# Design review: an antibody Fv against a BlaI/MecI/CopY family regulator

The target is an actinomycete transcriptional regulator of the BlaI/MecI/CopY family.

Target sequence: MSAESPAREPSVERSSGGAARRRPGMLEDEVLAVLWTAGRAMTPAEVRGRLDDRLAYTTVMSTLARMHRKGLVSRRPVKKGYSYLPTVDEASHTARAMTDLLSRRHDHAGVLARFVSSLSPEDEALLQRMLGGGEDA

Starting Fv: VH: EVQLVQSGAEVKKPGESLKISCKGSGYSFPAADIGWVRQMPGKGLEWMGQIHPEAPITEYSPSFQGQVTISADKSITTAYLQWSSLKASDTAMYYCARQDYVRGGTLLSWGQGTLVTVSS VL: DIVMTQTPLSSPVTLGQPASISCRSSQSLEDVEGTNYLSWLQQRPGQPPRLLIYEASKRFSGVPDRFSGSGAGTDFTLKISRVEAEDVGVYYCMQSMETPPTFGGGTKVEIK

Computed backbone of the complex, before any changes:
């Protein structure tokens, strides 16, 4: 049965303690972070061990299987199941997520203005260099 | 368009070192492994090993373990195959290919090959 | 290592006629979800190999539909329904079920 608490927006159902700890998509990002750090292929059990011991094995396994169908991870058969590796680098994945967030909004200018306003001085300077320096005409 | 461009043909003597390259373009370099395949003159194909650049992780065929070194430089999207001491029996064509474990580990795109000739 | 055995070694074919190439593996190439880790490659004279079929039966993008793959477990077949002049070359099966991936010995297809 589902750990889907019906009153709450279903997230990762069945779920570690305060179910709301993870929202849709957050587990995928946490799995990727584990994989980027590991330096080797990992099974769902190994990934689970690096995350939250309260996560159900089947939740981690189904997340990895879904990520494989999306092309976010590659996998190879092992004795019972698969081991997984990431197919995206951290910077590229983060940039895609930021682009996706922006593309779902009607007010691009408003979002970008607030994003730029919130940058650290170091990141603002870096962004200015990228926009003004490299490939601008 | 996906391209794997390999370094040019090499003529070497036994005992010399060699490093050949495979530069990828037209895809996200970390998204797929780069595999190396040997084809001896008039013979079939032999998988030598692969590198998963994101980790990075290298794996070798037992026949080639300790005989070659596979590496990559993500900043220039290039994989390498290297010998510390060539033998005449290393004379062969060497291919790199994108090895895609999203599609079951198949070899999708191939470089043009690098002919290595080792003779005294 | 998984041994891959191809037959025939040579397949001379009259233009426009079918060709059939067999590949057998020493161990099953099928995983728990039914995926078969078997690829077919074509190497035309003087060219690098190119992918035709992956996962036993899936035709790679841009490969003509006269090429089809079938089989499961340990027994696989590549068929060319009507051989054309451009199909001359050596065909290899490859397993990627386990490391190291291994190839069959090749089948030379030529026009007689």
């Amino acid at each position: 049965m589902s750990a889907e608490s019906p009153a709450r927006e279903p997230s990762v159902e069945r779920s570690s303690g305060g179910a709301a700890r993870r929202r849709p998509g957050m587990l995928e990002d946490e799995v990727l972070a584990v994989l980027w750090t590991a330096g080797r292929a990992m099974t769902p059990a190994e990934v689970r061990g690096r995350l939250d011991d309260r996560l159900a094995y089947t939740t981690v396994m189904s997340t990895l299987a879904r990520m494989h169908r999306k092309g976010l991870v590659s996998r190879r058969p092992v004795k019972k199941g698969y081991s997984y590796l990431p197919t995206v680098d951290e910077a590229s994945h983060t940039a895609r997520a930021m682009t996706d967030l922006l593309s779902r909004r009607h007010d691009h200018a408003g979002v970008l203005a607030r994003f730029v306003s919130s940058l650290s001085p170091e990141d603002e300077a870096l962004l200015q260099r990228m926009l003004g320096g490299g490939e601008d005409a | 368009e996906v391209q794997l461009v390999q370094s040019g043909a090499e003529v070497k003597k036994p005992g010399e070192s060699l490093k050949i390259s495979c530069k990828g373009s037209g895809y996200s370099f970390p998204a797929a492994d780069i595999g190396w395949v040997r084809q001896m003159p008039g013979k079939g194909l032999e998988w030598m090993g692969q590198i998963h650049p994101e980790a990075p992780i290298t794996e070798y065929s037992p026949s080639f373990q300790g005989q070659v070194t596979i590496s990559a430089d993500k900043s220039i999207t290039t994989a390498y195959l290297q010998w510390s001491s060539l033998k005449a029996s290393d004379t062969a064509m060497y291919y790199c290919a994108r090895q895609d474990y999203v599609r079951g580990g198949t070899l999708l795109s191939w470089g043009q090959g690098t002919l290595v000739t080792v003779s005294s | 290592d998984i041994v891959m055995t191809q037959t025939p070694l040579s397949s001379p074919v009259t233009l426009g006629q079918p060709a059939s190439i067999s590949c057998r593996s020493s161990q099953s190439l099928e995983d728990v979800e039914g995926t078969n880790y078997l690829s077919w490659l074509q190497q035309r004279p003087g060219q690098p190999p190119r992918l035709l079929i992956y996962e036993a039966s899936k035709r790679f993008s841009g490969v003509p539909d006269r090429f089809s793959g079938s089989g499961a477990g340990t027994d696989f077949t590549l068929k060319i329904s009507r051989v054309e002049a451009e199909d001359v070359g050596v065909y290899y099966c490859m397993q990627s079920m386990e490391t190291p991936p291994t190839f069959g010995g090749g089948t030379k297809v030529e026009i007689k």

The site centres on the target's strands, from Val73 to Asp89, with a neighbouring helix and loop contributing Trp36, Gly39 and Arg40. Numbering is sequential along each chain. All structures and effects on binding here are computed predictions, not measurements. Each candidate is compared with its parent, the best design up to that point.

## 1. Light-chain Asp31Trp

The verdict on light-chain Asp31Trp is sharply reduced predicted binding. In the parent, this CDR-L1 aspartate lies against target Tyr82 and hydrogen-bonds to it. The candidate has no reliable pose, plausibly because a bulky indole cannot reproduce that short polar contact.

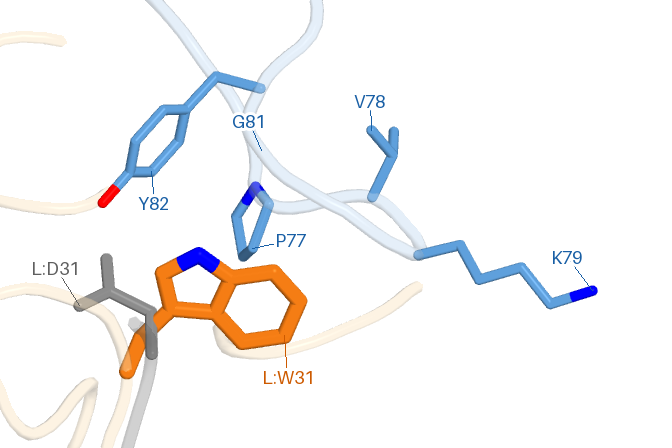
Light-chain Asp31Trp overlaid on the parent's pose near target Pro77 and Tyr82, with the old side chain gray, the new one orange and target residues blue. Throughout, dashed lines are the polar contacts of just the one model drawn; the text follows the consensus of the predictions, so the two can differ.

## 2. Heavy-chain Ala31Leu

Heavy-chain Ala31Leu is predicted to destabilize the complex severely. The CDR-H1 alanine forms a backbone-to-backbone hydrogen bond with target Thr87, whereas the leucine variant cannot be placed with confidence. Such a close backbone approach may leave little room for a larger side chain.

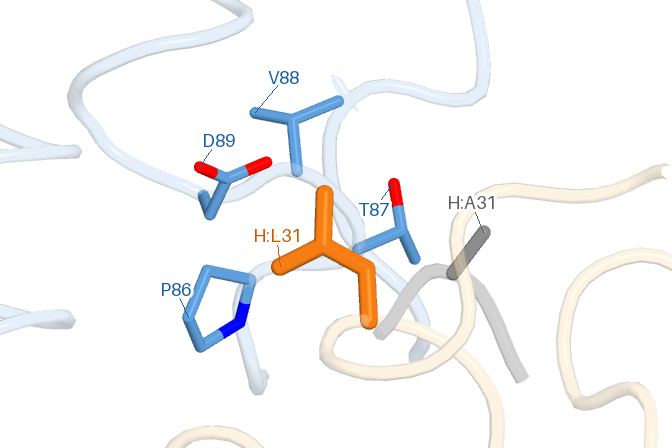
Heavy-chain Ala31Leu overlaid on the parent's pose beside target Pro86 through Asp89.

## 3. Light-chain Asp31Glu

The light-chain Asp31Glu variant shows much weaker modelled binding. Glutamate keeps the charge and adds just one methylene, yet no dependable pose emerges. Taken with the tryptophan result, this suggests that the hydrogen bond to target Tyr82 depends on aspartate's short reach.

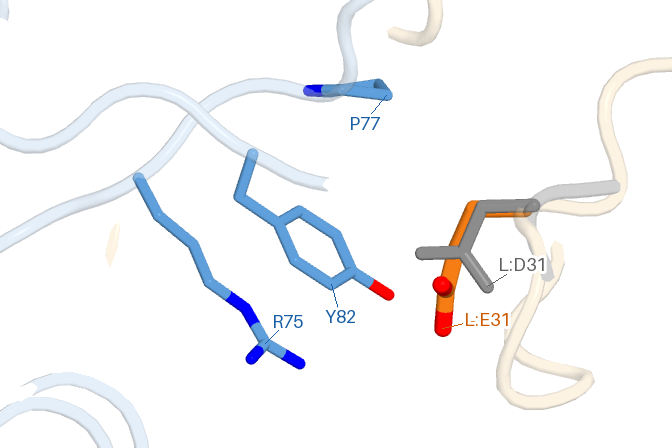
Light-chain Asp31Glu overlaid on the parent's pose near target Arg75, Pro77 and Tyr82.

## 4. Heavy-chain Tyr101Asp

Against the target, heavy-chain Tyr101Asp is predicted to perform far worse than the parent. The CDR-H3 tyrosine rests on target Arg76 while its backbone hydrogen-bonds to that of target Arg75. Aspartate could in principle pair with arginine, but the pose becomes uncertain, suggesting that the ring's broad surface matters more than a complementary charge.

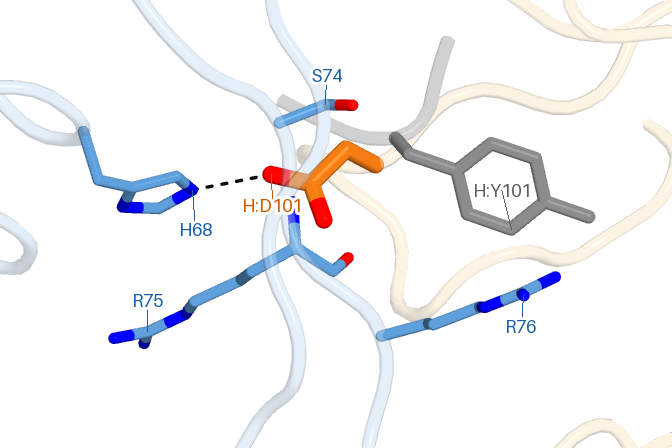
Heavy-chain Tyr101Asp with target His68, Ser74, Arg75 and Arg76.

## 5. Heavy-chain Glu54Tyr and light-chain Met97Val

With heavy-chain Glu54Tyr and light-chain Met97Val in the binder, predicted affinity roughly holds. In CDR-H2, position 54 trades contact with target Trp36 for Thr87, Val88 and Asp89. In CDR-L3, valine touches target Pro77 as methionine does. The mutations may each be neutral or may offset one another, and neither is carried forward.

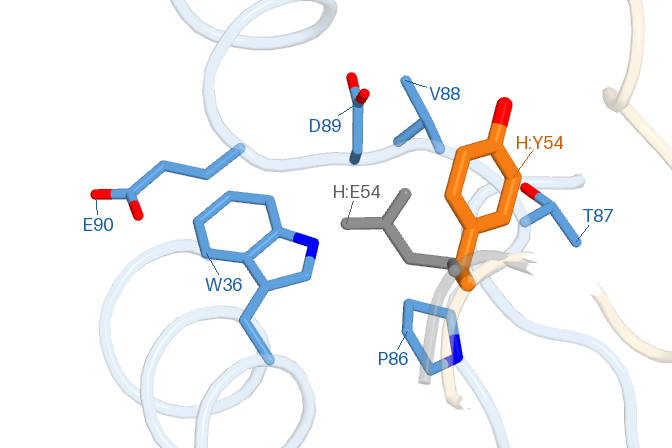
Heavy-chain Glu54Tyr with target Trp36 and Pro86 through Glu90.

## 6. Heavy-chain Tyr101His

For heavy-chain Tyr101His, the computed verdict is reduced binding. Without a trustworthy pose, the parent's contacts with target Arg75 and Arg76 cannot be confirmed. The loss is milder than with aspartate, consistent with a smaller aromatic ring partly substituting for tyrosine.

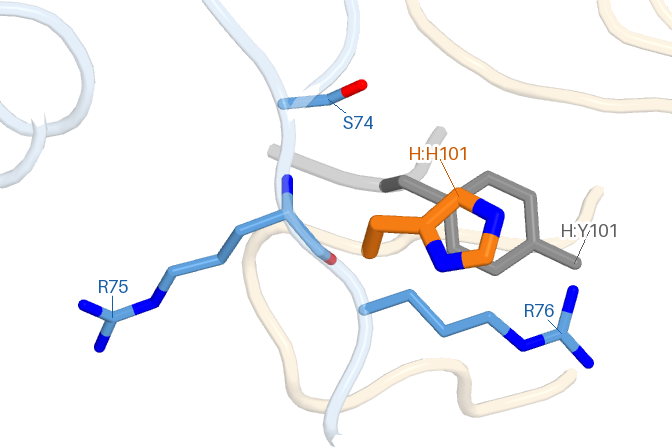
Heavy-chain Tyr101His with target Ser74, Arg75 and Arg76.

## 7. Heavy-chain His52Asn and Pro56Val

Together, heavy-chain His52Asn and Pro56Val strongly destabilize the modelled complex. In the parent's CDR-H2, His52 sits against target Leu85 and hydrogen-bonds to the backbone of target Pro86, while Pro56 only grazes target Gly39. The candidate finds no convincing pose. Losing histidine's contacts or proline's restraint on the loop could be responsible, and the pair does not separate them.

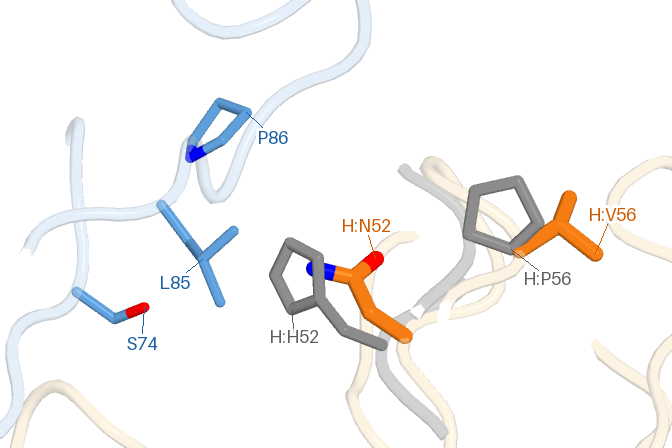
Heavy-chain His52Asn and Pro56Val overlaid on the parent's pose near target Ser74, Leu85 and Pro86.

## 8. Heavy-chain Glu54Ile

The heavy-chain Glu54Ile variant shows improved predicted binding. Where glutamate touches target Trp36, isoleucine lies along target Pro86, Thr87, Val88 and Asp89. A compact hydrophobic side chain probably suits this stretch and avoids placing a negative charge near Asp89. Tyrosine in candidate 5 also removes the charge, without a net gain, so shape may matter too, although the accompanying mutation clouds that comparison. This candidate becomes the parent.

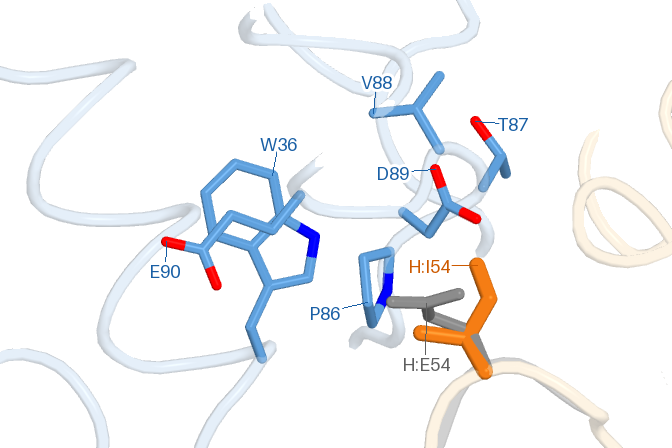
Heavy-chain Glu54Ile with target Trp36 and Pro86 through Glu90.

## 9. Heavy-chain Pro30Thr

Heavy-chain Pro30Thr performs better than the parent in the prediction. In that parent, the CDR-H1 proline only brushes target Thr87 and Asp89. Threonine hydrogen-bonds to the Thr87 backbone, and heavy-chain Ala31 regains its own backbone bond to Thr87, present at the start but missing in the parent. Unlike proline, threonine can donate hydrogen bonds, and it may also let the loop settle against the strand. The mutation is carried forward.

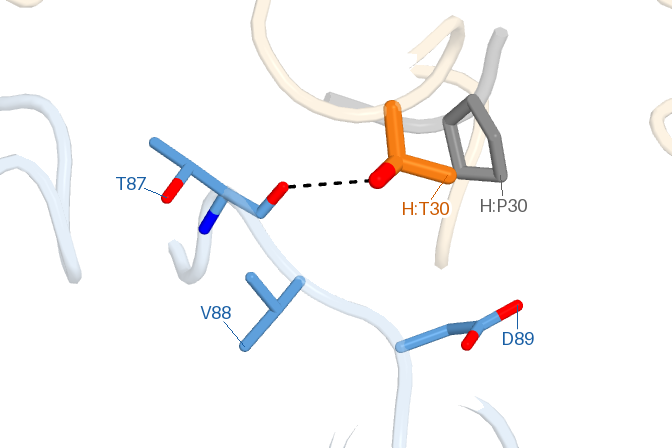
Heavy-chain Pro30Thr with target Thr87, Val88 and Asp89.

## 10. Heavy-chain His52Leu and Ile54Phe

When heavy-chain His52Leu and Ile54Phe enter the binder, expected affinity falls steeply. The parent's two residues cover target Leu85 through Asp89, but the candidate has no credible placement. Leucine's side chain cannot hydrogen-bond to target Pro86, and phenylalanine may fit less well than isoleucine. Replacement of His52 is the feature shared with candidate 7, though neither candidate isolates it.

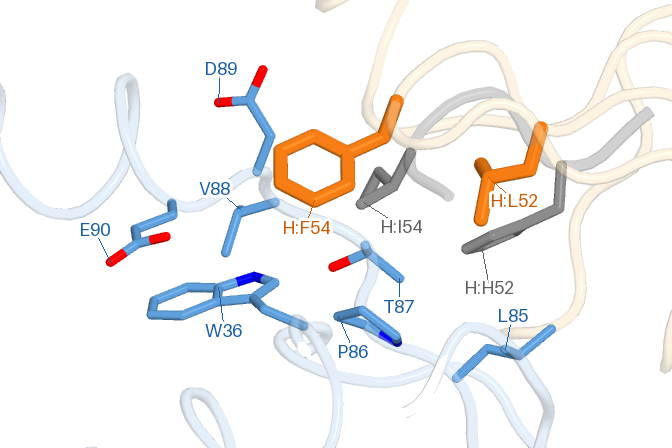
Heavy-chain His52Leu and Ile54Phe overlaid on the parent's pose near target Trp36 and Leu85 through Glu90.

## 11. Heavy-chain Ala32Pro

The verdict on heavy-chain Ala32Pro is essentially unchanged predicted binding. Neither residue makes a consistent target contact from this CDR-H1 position. Heavy-chain Thr30 loses its hydrogen bond to target Thr87, and the contacts do not explain why that costs so little. The parent stays.

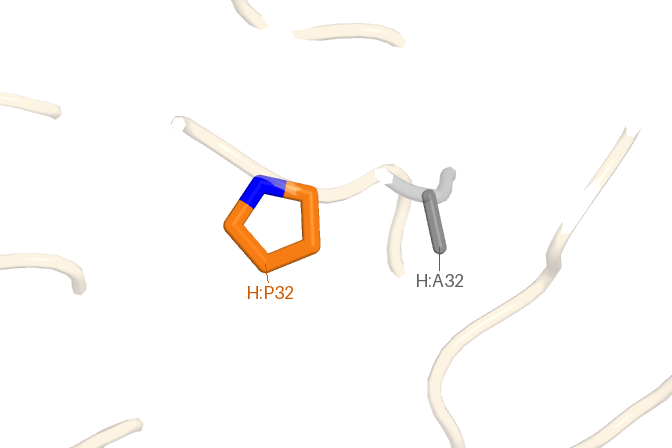
Heavy-chain Ala32Pro, with no target residue close enough to be drawn.

## 12. Heavy-chain Ala55Phe and Ile57Leu

Heavy-chain Ala55Phe and Ile57Leu together stabilize the modelled complex. In CDR-H2, Ala55 reaches only target Gly39, whereas phenylalanine also meets Trp36 and Pro86. Leucine at position 57 keeps target Leu85 but gives up Gly39 and Arg40. The ring's wider nonpolar contact is a plausible source of the gain, but the credit belongs to the pair. Both are carried forward.

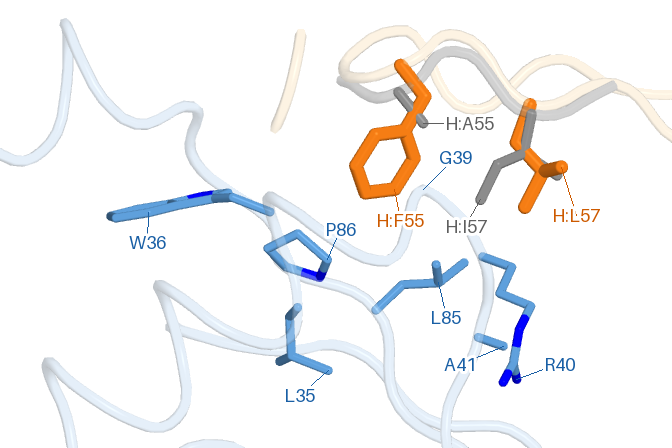
Heavy-chain Ala55Phe and Ile57Leu with target Trp36, Gly39, Arg40, Leu85 and Pro86.

## 13. Light-chain Glu33Trp

The light-chain Glu33Trp variant shows greatly reduced computed binding. Tryptophan keeps this CDR-L1 position against target Tyr82 but forfeits the salt bridge to target Arg75. Heavy-chain Tyr101 also loses its backbone bond to Arg75, and light-chain Val32 leaves Tyr82. The charge pair therefore appears to help hold both chains in place.

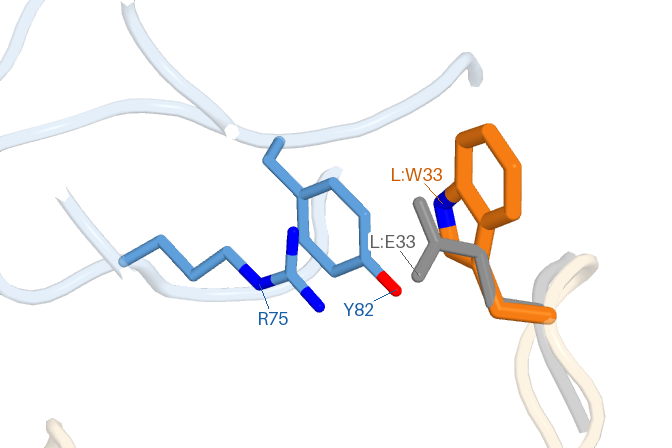
Light-chain Glu33Trp with target Arg75 and Tyr82.

## 14. Heavy-chain His52Tyr

Against the target, heavy-chain His52Tyr is expected to perform worse than the parent. Tyrosine retains the contact with target Leu85 and the hydrogen bond to the Pro86 backbone, and adds packing against Pro86. Nearby, heavy-chain Phe55 picks up target Arg40, while heavy-chain Leu57 loses Leu85. The larger ring may displace its neighbours, so keeping the hydrogen bond seems insufficient. Histidine stays.

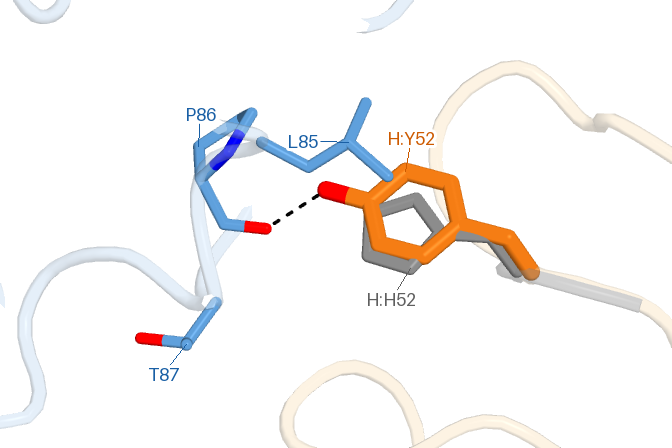
Heavy-chain His52Tyr with target Leu85, Pro86 and Thr87.

## The resulting design

The best design is candidate 12, carrying heavy-chain Pro30Thr, Glu54Ile, Ala55Phe and Ile57Leu. It is predicted to bind far better than the starting Fv, with moderate confidence in the modelled interface.

Final Fv: VH: EVQLVQSGAEVKKPGESLKISCKGSGYSFTAADIGWVRQMPGKGLEWMGQIHPIFPLTEYSPSFQGQVTISADKSITTAYLQWSSLKASDTAMYYCARQDYVRGGTLLSWGQGTLVTVSS VL: DIVMTQTPLSSPVTLGQPASISCRSSQSLEDVEGTNYLSWLQQRPGQPPRLLIYEASKRFSGVPDRFSGSGAGTDFTLKISRVEAEDVGVYYCMQSMETPPTFGGGTKVEIK

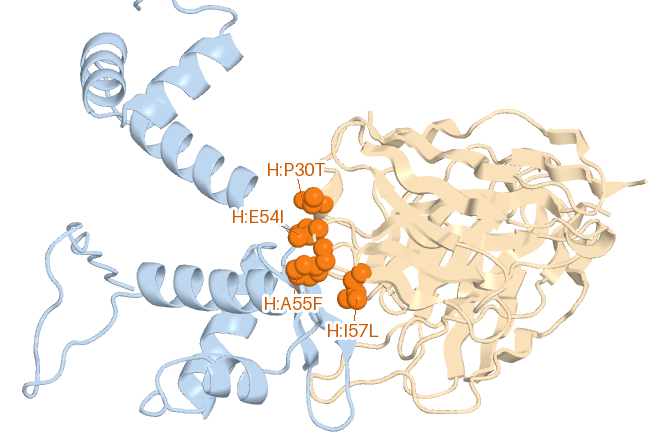
The final complex, with the target pale blue, the binder pale orange and the side chains that differ from the start as orange spheres.

## What this target wants from a binder

Along target Leu85 to Asp89, the predictions favor hydrogen bonds to the backbone, flanked by nonpolar packing. On the heavy chain, that means a donor such as threonine at 30, a small residue at 31, histidine at 52 and a compact hydrophobe at 54. Heavy-chain Phe55 and Leu57, favored as a pair, cover target Trp36, Gly39, Leu85 and Pro86.

Around target Arg75, Arg76 and Tyr82, they favor tyrosine's broad ring at heavy-chain 101, a short acid at light-chain 31 and a salt-bridging glutamate at light-chain 33. The final model also pairs heavy-chain Glu59 with target Arg76 and heavy-chain framework Lys74 with target Asp89, though no candidate tests either salt bridge.

The predictions argue against enlarging position 31 on either chain, shrinking heavy-chain Tyr101, replacing heavy-chain His52, or trading light-chain Glu33's charge for aromatic bulk.